# A minibinder against a Crp/Fnr family regulator from Cytophagia

The starting design was a 64-residue minibinder with no well-defined place on its target, a Crp/Fnr family transcriptional regulator from Cytophagia (possibly a single domain of it). All structures and outcomes described here were computed, and none was confirmed by experiment.

Target sequence: MPFVKILDSYAQLSESCQNELRKRAHKIMCRQGGQLLAPGEPNQHLFMVEKGLLRVFHQSDEEPDAPTREITSWFVPEGHLAVSAVGFFSQLPADEYIEAIEDSIVYKLSHADLEILYQQYPELNAVARAVMEQYIKSQQFRLRLLTYKNVLQRYRYFLSQYPGIGKRVSLRLIATCLDVEYHHLSRVRKEL

Starting binder: MELTPVEQALLEMFLADPDFDPDDEDSPTYKKFYAQEGLDITVERIDELFAEYMAKRAARRAAQ

The predicted pose of the binder on its target:
Amino acid sequence: MPFVKILDSYAQLSESCQNELRKRAHKIMCRQGGQLLAPGEPNQHLFMVEKGLLRVFHQSDEEPDAPTREITSWFVPEGHLAVSAVGFFSQLPADEYIEAIEDSIVYKLSHADLEILYQQYPELNAVARAVMEQYIKSQQFRLRLLTYKNVLQRYRYFLSQYPGIGKRVSLRLIATCLDVEYHHLSRVRKEL
Amino acid sequence: MELTPVEQALLEMFLADPDFDPDDEDSPTYKKFYAQEGLDITVERIDELFAEYMAKRAARRAAQ
């Protein structure tokens, strides 16, 4: 999905605004397993997915000596933005990972460049509103998913909200999003 | 146009594939482009690089 088409899916922008975004956005290639953001790093960029699939996750901080586990907040497919939102908007060090789970092409744009562009192109506020609406919907999806007590219900709900994701994401990674043990999910899935 | 060594290597890779299409993300040459770890280039610069590729391809075809 080309850079201009991704932007146009959120809000219609002037050609001048699109050209300025093209001058400031960087296109990067990220191999499967590559990290775009890790905890403690400067949280300076948002990412737009042209091709591939990202996830945003953190590791548990329960007990200092306990084994850590991964907790996936959401998956970010083509045409969507990935950001570690709290730290990005407050310009705090990252507390999450952003990782490619497929070979991916992404565009990155800095917070500093966004602040410049907001002053020059007020129409970018429509993009920001659409992105925040998408983020809120994603968070509500996650909250509802976690209210289901039955693992099969969580899995079915997850699949309904991520069409085609079962062919792209391992069951082990899906389990980290459902907050269930892999072996439990594996057993339940086989009974479908 | 002035090219960095990385950009020159990318252009040579594009030109080596007679069927390369910058608009076909599934092509073998486009996949080789993905494999360039650490590539960090502006959208405008990539567009300039593809324009240079198209110009050189046209010139090579006209000379044949």

Each mutant was made from the running best and compared with it. All replacements were in the binder.

## A binder loop and the second helix

The first mutant carried E25I, at a loop glutamate that had no assignable contacts in the unsettled starting complex. Its predicted engagement with the target intensified. The binder now had a defined pose, with I25 resting against target K51, D103, S104 and I105. Exchanging a carboxylate for hydrocarbon may have removed repulsion from D103 while supplying a surface for packing. E25I became the running best.

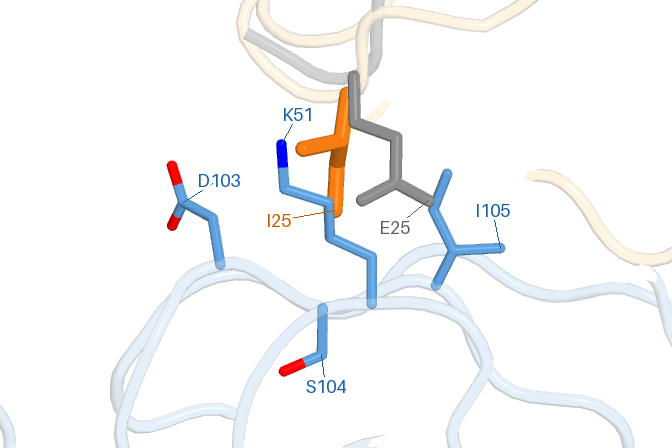
E25I near target K51, D103, S104 and I105, with the old binder laid onto the new pose; in close-ups the old side chain is gray, the new one orange and target residues blue. Throughout, dashed lines are the polar contacts of just the one model drawn; the discussion ignores those that don't recur across predictions.

A35I enlarged an alanine in the second helix that only grazed target R31. With it in place, the binder appeared to underperform the running best in predicted binding. Its pose became uncertain, perhaps because a bulky, branched side chain fitted this helical site poorly. A35 stayed.

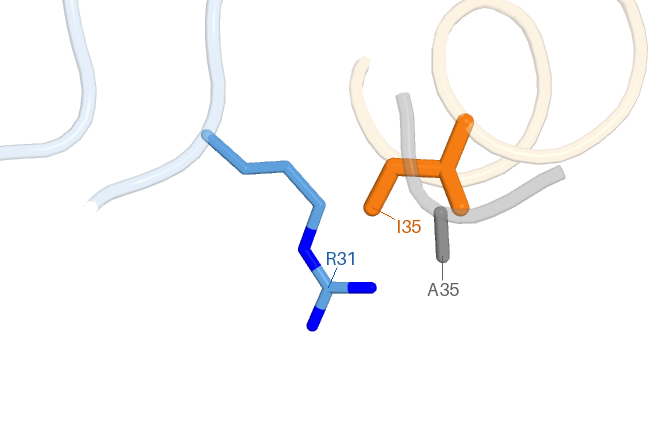
A35I beside target R31.

## The binder's strand and its flanks

K31M + I41A + V43Y changed three contacting residues. Binder K31 had a backbone hydrogen bond with target R31, and I41 paired its backbone with target K27. V43, in the third helix, nestled among target F3, R22, A25 and Y107, making backbone hydrogen bonds with R22 and A25. The combination rendered the modelled binder far less sticky toward the target, and no reliable pose emerged. Tyrosine may have overfilled the valine's niche, but the three effects could not be separated.

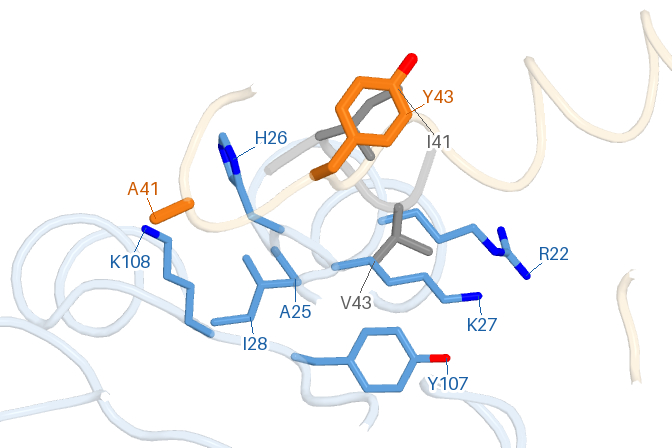
V43Y and I41A laid onto the earlier pose, around target R22, A25, H26, K27, I28, Y107 and K108.

T42Q replaced a strand threonine that lay against target H26. This mutant was predicted to bind worse and was dropped. It had no dependable placement. Threonine branches at its β-carbon, which favors an extended backbone, and flexible glutamine probably supported the strand less well.

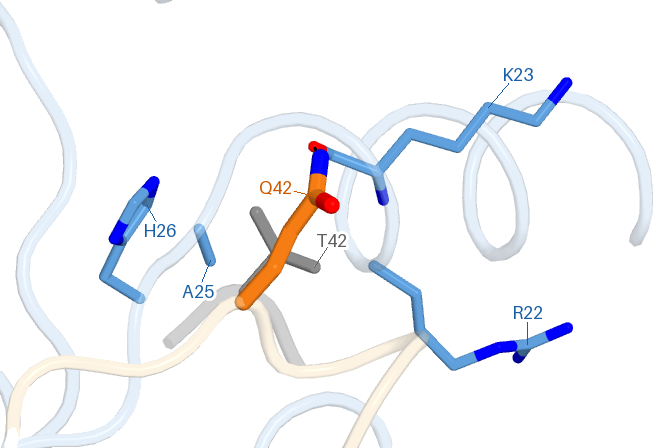
T42Q with target R22, K23, A25 and H26.

T42E put an acid in place of the same threonine beside target H26. Were it adopted, the target would be held far more weakly, according to the prediction. The pose was again unresolved. Both long, unbranched replacements had fared worse, suggesting that threonine's compact shape mattered. T42 was retained.

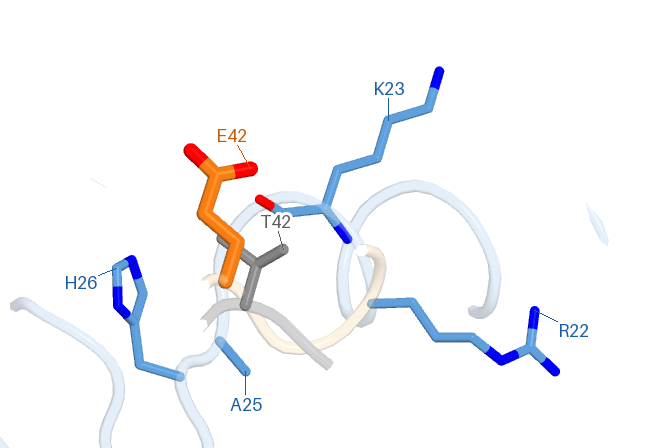
T42E laid onto the earlier pose, near target R22, K23, A25 and H26.

L39V + I41V + V43D altered the loop leucine touching target M29, the isoleucine paired with target K27, and the valine in the niche by target F3 and Y107. Computed engagement faded sharply, and the binder could not be placed with confidence. Burying aspartate among nonpolar groups is usually costly, although either shortened side chain could also have contributed.

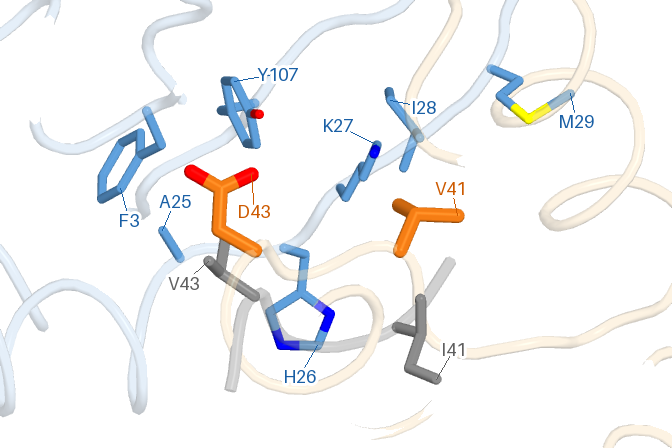
V43D and I41V laid onto the earlier pose, with target F3, A25, H26, K27, I28, M29 and Y107.

In D26Y + D40E + E44A, three binder acids were changed. D26 had sat near the like charge of target D103. D40 had a hydrogen bond to target H26 and a salt bridge to K108, while E44 lay against target R22 and K23 and bonded to the R22 backbone. The mutant appeared to fall far short of the running best in predicted binding and had no settled pose. Any relief of repulsion at position 26 may have been outweighed by disturbing the other two sites. E25I alone remained the running best.

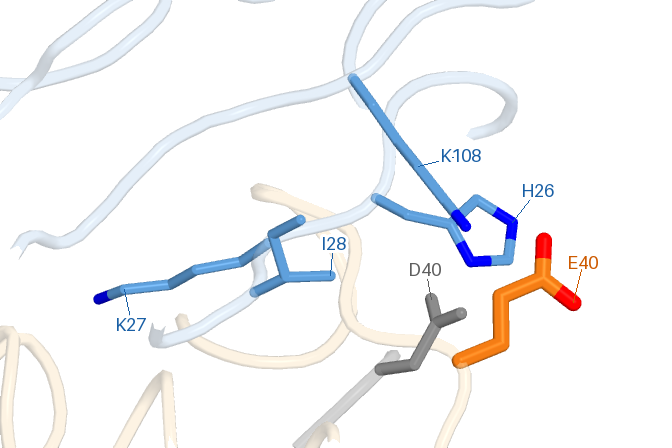
D40E laid onto the earlier pose, beside target H26, K27, I28 and K108.

## The surface around target K27 and M29

Y34D replaced a tyrosine in the second helix that covered target M29, C30 and R31 and hydrogen-bonded to the R31 backbone. It made the modelled binder far stickier toward the target. The pose shifted, and D34 formed a salt bridge with target K27 and touched I105, despite the nearby negative charge of target E50. Binder F33 came against K27 and binder E37 paired with R31, while I25 left target K51, D103 and I105. The two new salt bridges plausibly more than repaid the lost packing. Y34D joined E25I in the running best.

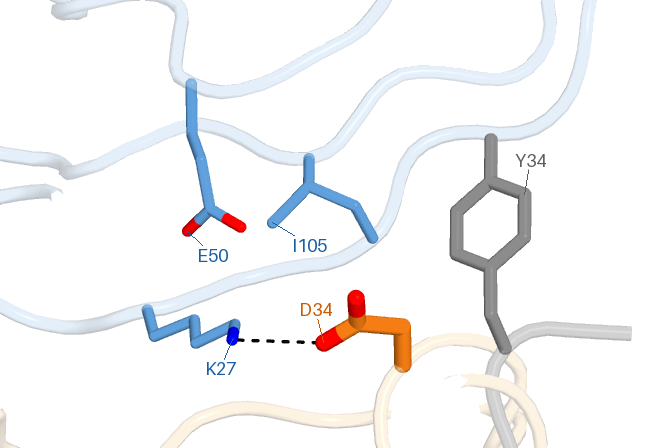
Y34D with target K27, E50 and I105, the old binder laid onto the new pose.

F33W enlarged the aromatic ring resting on target K27. The predicted verdict was much worse binding, so the mutant was set aside. In a shifted pose, W33 met target M29 instead, and D34 gave up its salt bridge and moved against target R31. Binder I25 touched target I105 and binder Y30 touched M29, apparently without compensating. The larger ring probably did not fit the arrangement that held D34 beside K27.

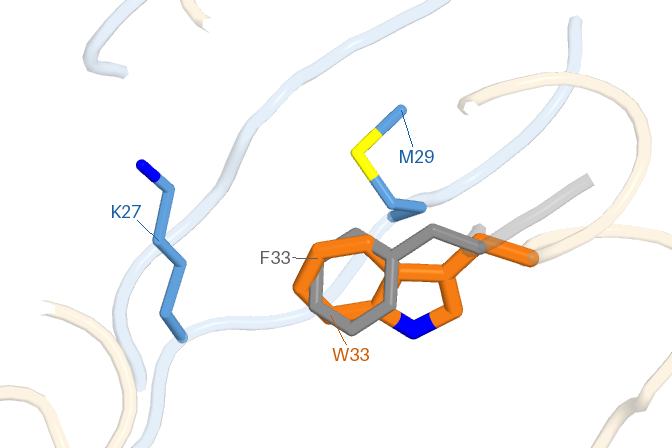
F33W with target K27 and M29, the old binder laid onto the new pose.

I41V, now on its own, trimmed one carbon from the strand residue whose backbone paired with target K27. With this replacement, the target was expected to be held far more weakly. No trustworthy pose remained. The contacts did not explain this, since valine can make the same backbone bond; isoleucine may have helped support the binder's own fold. I41 stayed.

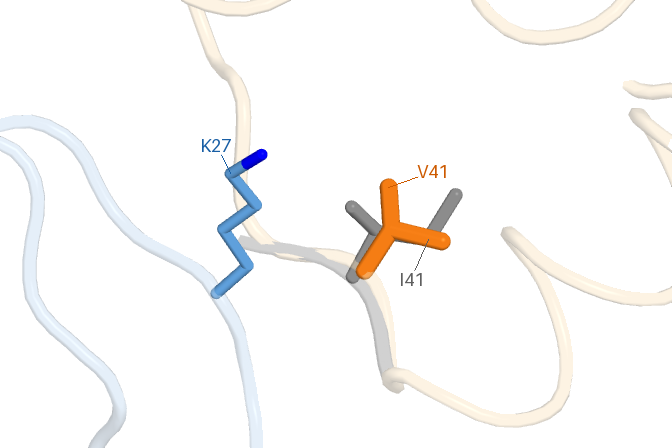
I41V beside target K27.

L39P + D40E + I46E changed two binder residues that packed against target K27, L39 and I46, along with D40, which contacted target H26, I28 and K108. Predicted engagement fell steeply, and the placement became uncertain. Proline lacks the amide hydrogen used in backbone pairing, and glutamate at 46 removed a nonpolar surface, but no single cause was isolated.

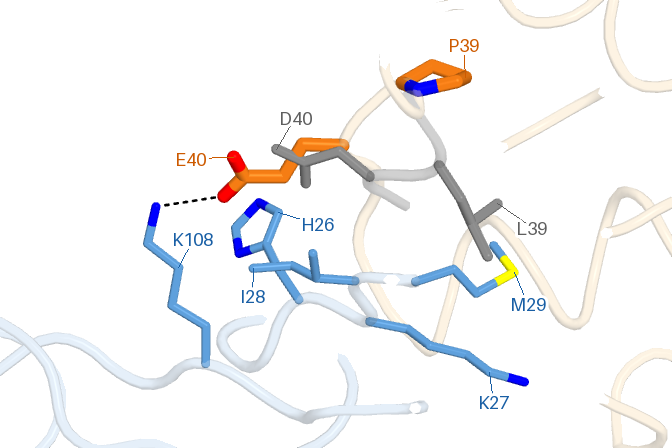
D40E and L39P near target H26, K27, I28, M29 and K108.

I25A + D34G + E44L replaced an isoleucine that just brushed target P2, the aspartate bridged to target K27, and the glutamate against target R22 and K23. So altered, the binder appeared to trail the running best by a wide margin in the prediction, and it lacked a defined pose. Glycine could not supply the salt bridge and tends to loosen helices, a plausible contribution among three simultaneous changes.

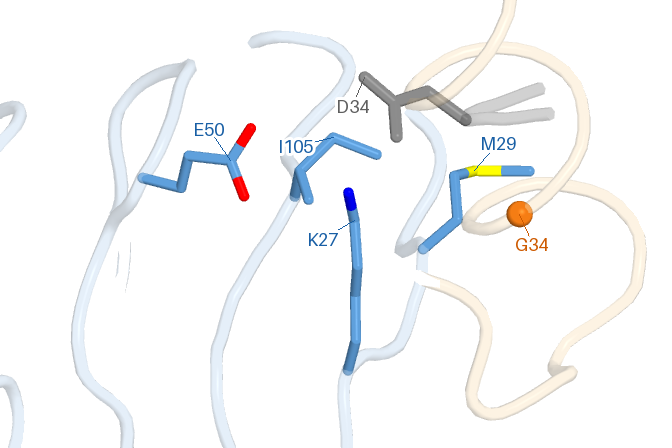
D34G laid onto the earlier pose, with target K27, M29, E50 and I105.

D34I changed only that aspartate, which lay by target K27, E50 and I105. It left the modelled binder much less sticky. I34 settled on target M29 and R31, much as tyrosine had, while binder I25 met target I105 and binder Y30 met M29. The F33 contact with K27 and the E37 salt bridge to R31 both disappeared. This supported the inference that the charge on D34 helped organize the neighboring contacts, and it was kept.

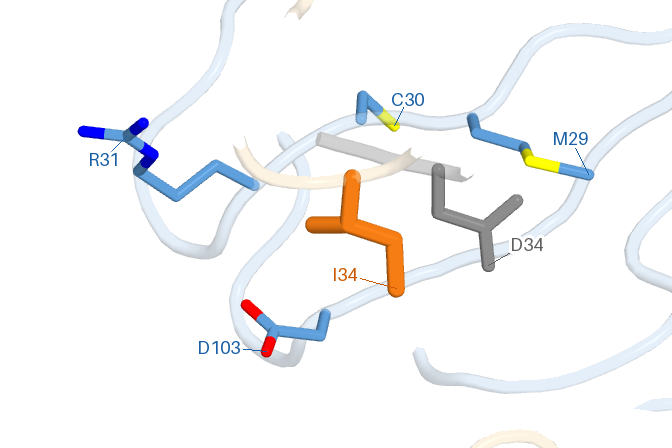
D34I with target M29, C30, R31 and D103, the old binder laid onto the new pose.

L39F put a ring in place of the loop leucine lying against target K27. The mutant was computed to bind far worse and was discarded. It found no firm pose, possibly because the space beside K27 suited leucine's shape better than a rigid aromatic group.

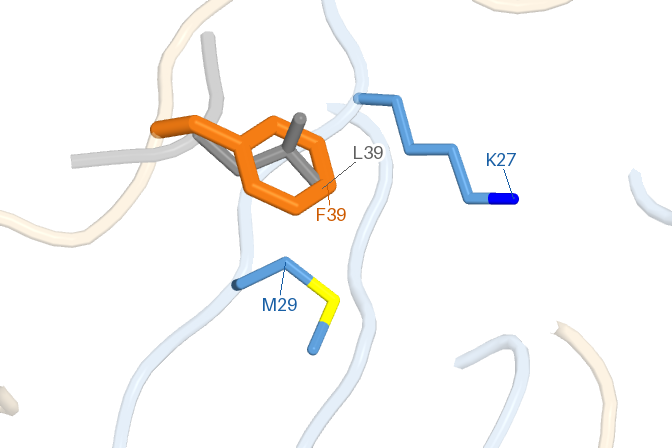
L39F near target K27 and M29.

L39M offered a flexible chain at the same contact with target K27. Had it been adopted, the predicted hold on the target would have been far weaker. M39 still touched K27 and added both packing and a backbone hydrogen bond with target M29, but binder E37 lost its salt bridge to target R31. That loss may have outweighed the added contacts. The running best remained E25I + Y34D.

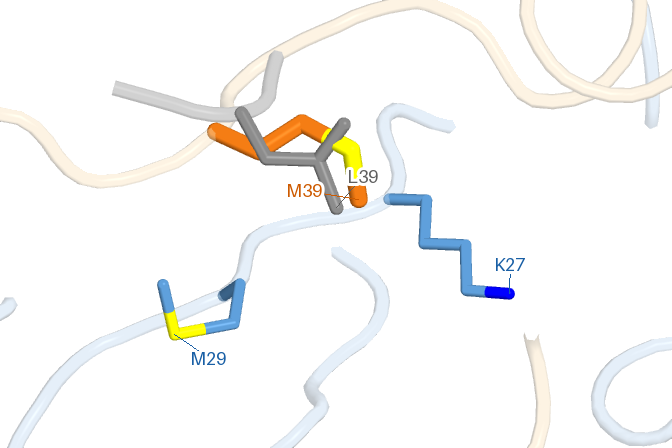
L39M near target K27 and M29.

## The loop and helices around the strand

A9E + I25V + A55R combined two helical sites that had no steady target contact with the loop residue that skimmed target P2. Modelled engagement with the target strengthened. V25 packed against P2 and binder L39 gained a backbone hydrogen bond with target M29, while E9 and R55 made no lasting contact. Valine may have fitted better, or the charged residues may have acted through the binder's fold. The credit could not be divided, and all three entered the running best.

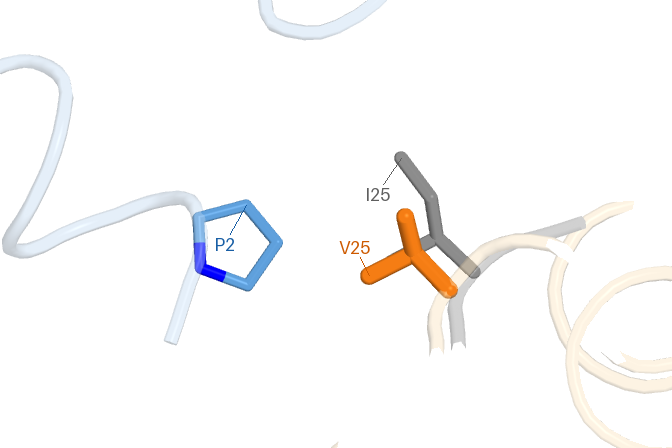
I25V beside target P2.

E44P replaced the glutamate in the third helix that lay against target R22 and K23 and shared a backbone hydrogen bond with R22. With proline in place, the binder appeared to lag far behind the running best in computed binding. Its pose was indeterminate. Proline cannot donate a backbone hydrogen bond, and it also removed an acid from beside two basic residues; either could have mattered. E44 stayed.

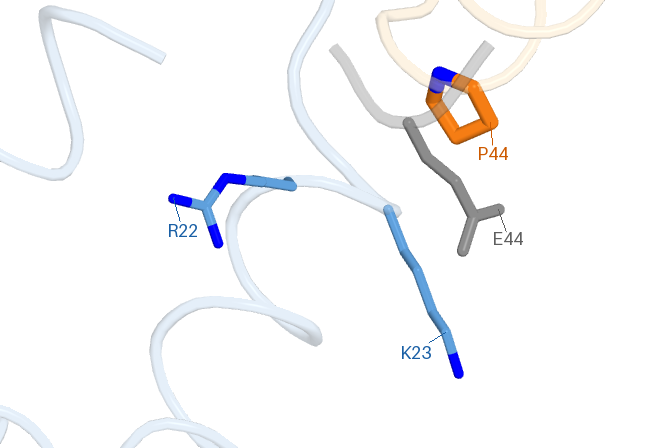
E44P with target R22 and K23.

Y30I replaced a tyrosine in the second helix that made only glancing contact with target P2 and K27. The change rendered the binder less sticky in the prediction. I30 had no steady target contact, and although binder T42 gained a contact with target K23, the L39 backbone bond to target M29 was lost. The tyrosine may have helped position that loop, and it was retained.

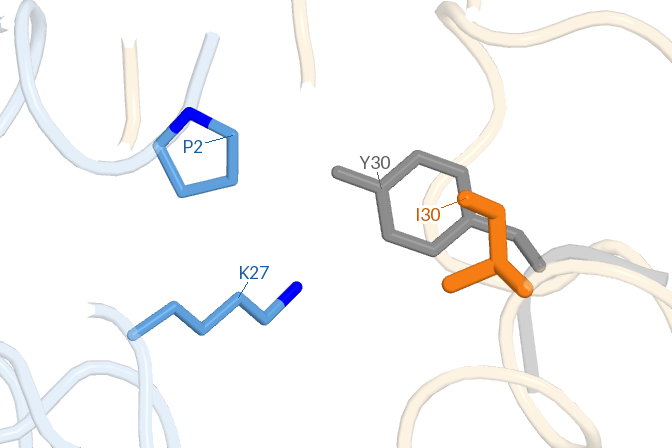
Y30I near target P2 and K27.

## The interface as a whole

The best design overall differed from the start by A9E + E25V + Y34D + A55R. It had a confidently modelled interface and far better predicted binding than the starting design.

Final binder: MELTPVEQELLEMFLADPDFDPDDVDSPTYKKFDAQEGLDITVERIDELFAEYMRKRAARRAAQ

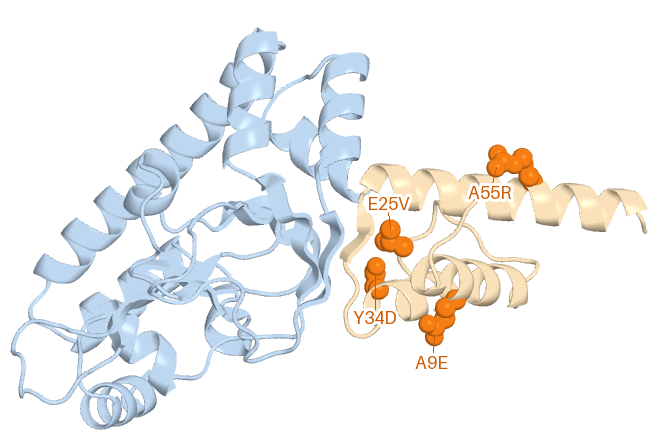
The whole final complex, with the target pale blue, the binder pale orange and side chains that differ from the start as orange spheres.

The predictions favored a binder whose L39, I41, V43 and E44 formed backbone hydrogen bonds along the target from R22 to M29. The preferred side chains there were leucine at 39, isoleucine at 41, threonine at 42 against target H26, and valine at 43 in the niche lined by target M1, F3, R22, A25 and Y107. Binder D40 added a hydrogen bond to H26, although positions 40 and 43 were never varied alone.

Around this core, the modelled interface matched the target's basic residues with binder acids: D34 with K27, E37 with R31, and D47 with R22, which E44 also touched. Binder F33, L39 and I46 provided nonpolar packing against K27, V25 rested on target P2, and tyrosine was preferred to isoleucine at 30.

The predictions disfavored an uncharged residue at 34, more bulk at 33 or 35, phenylalanine or methionine at 39, a shorter chain at 41, long polar chains at 42, and proline at 44. They also argued against gaining packing at the expense of the salt bridges to target K27 and R31.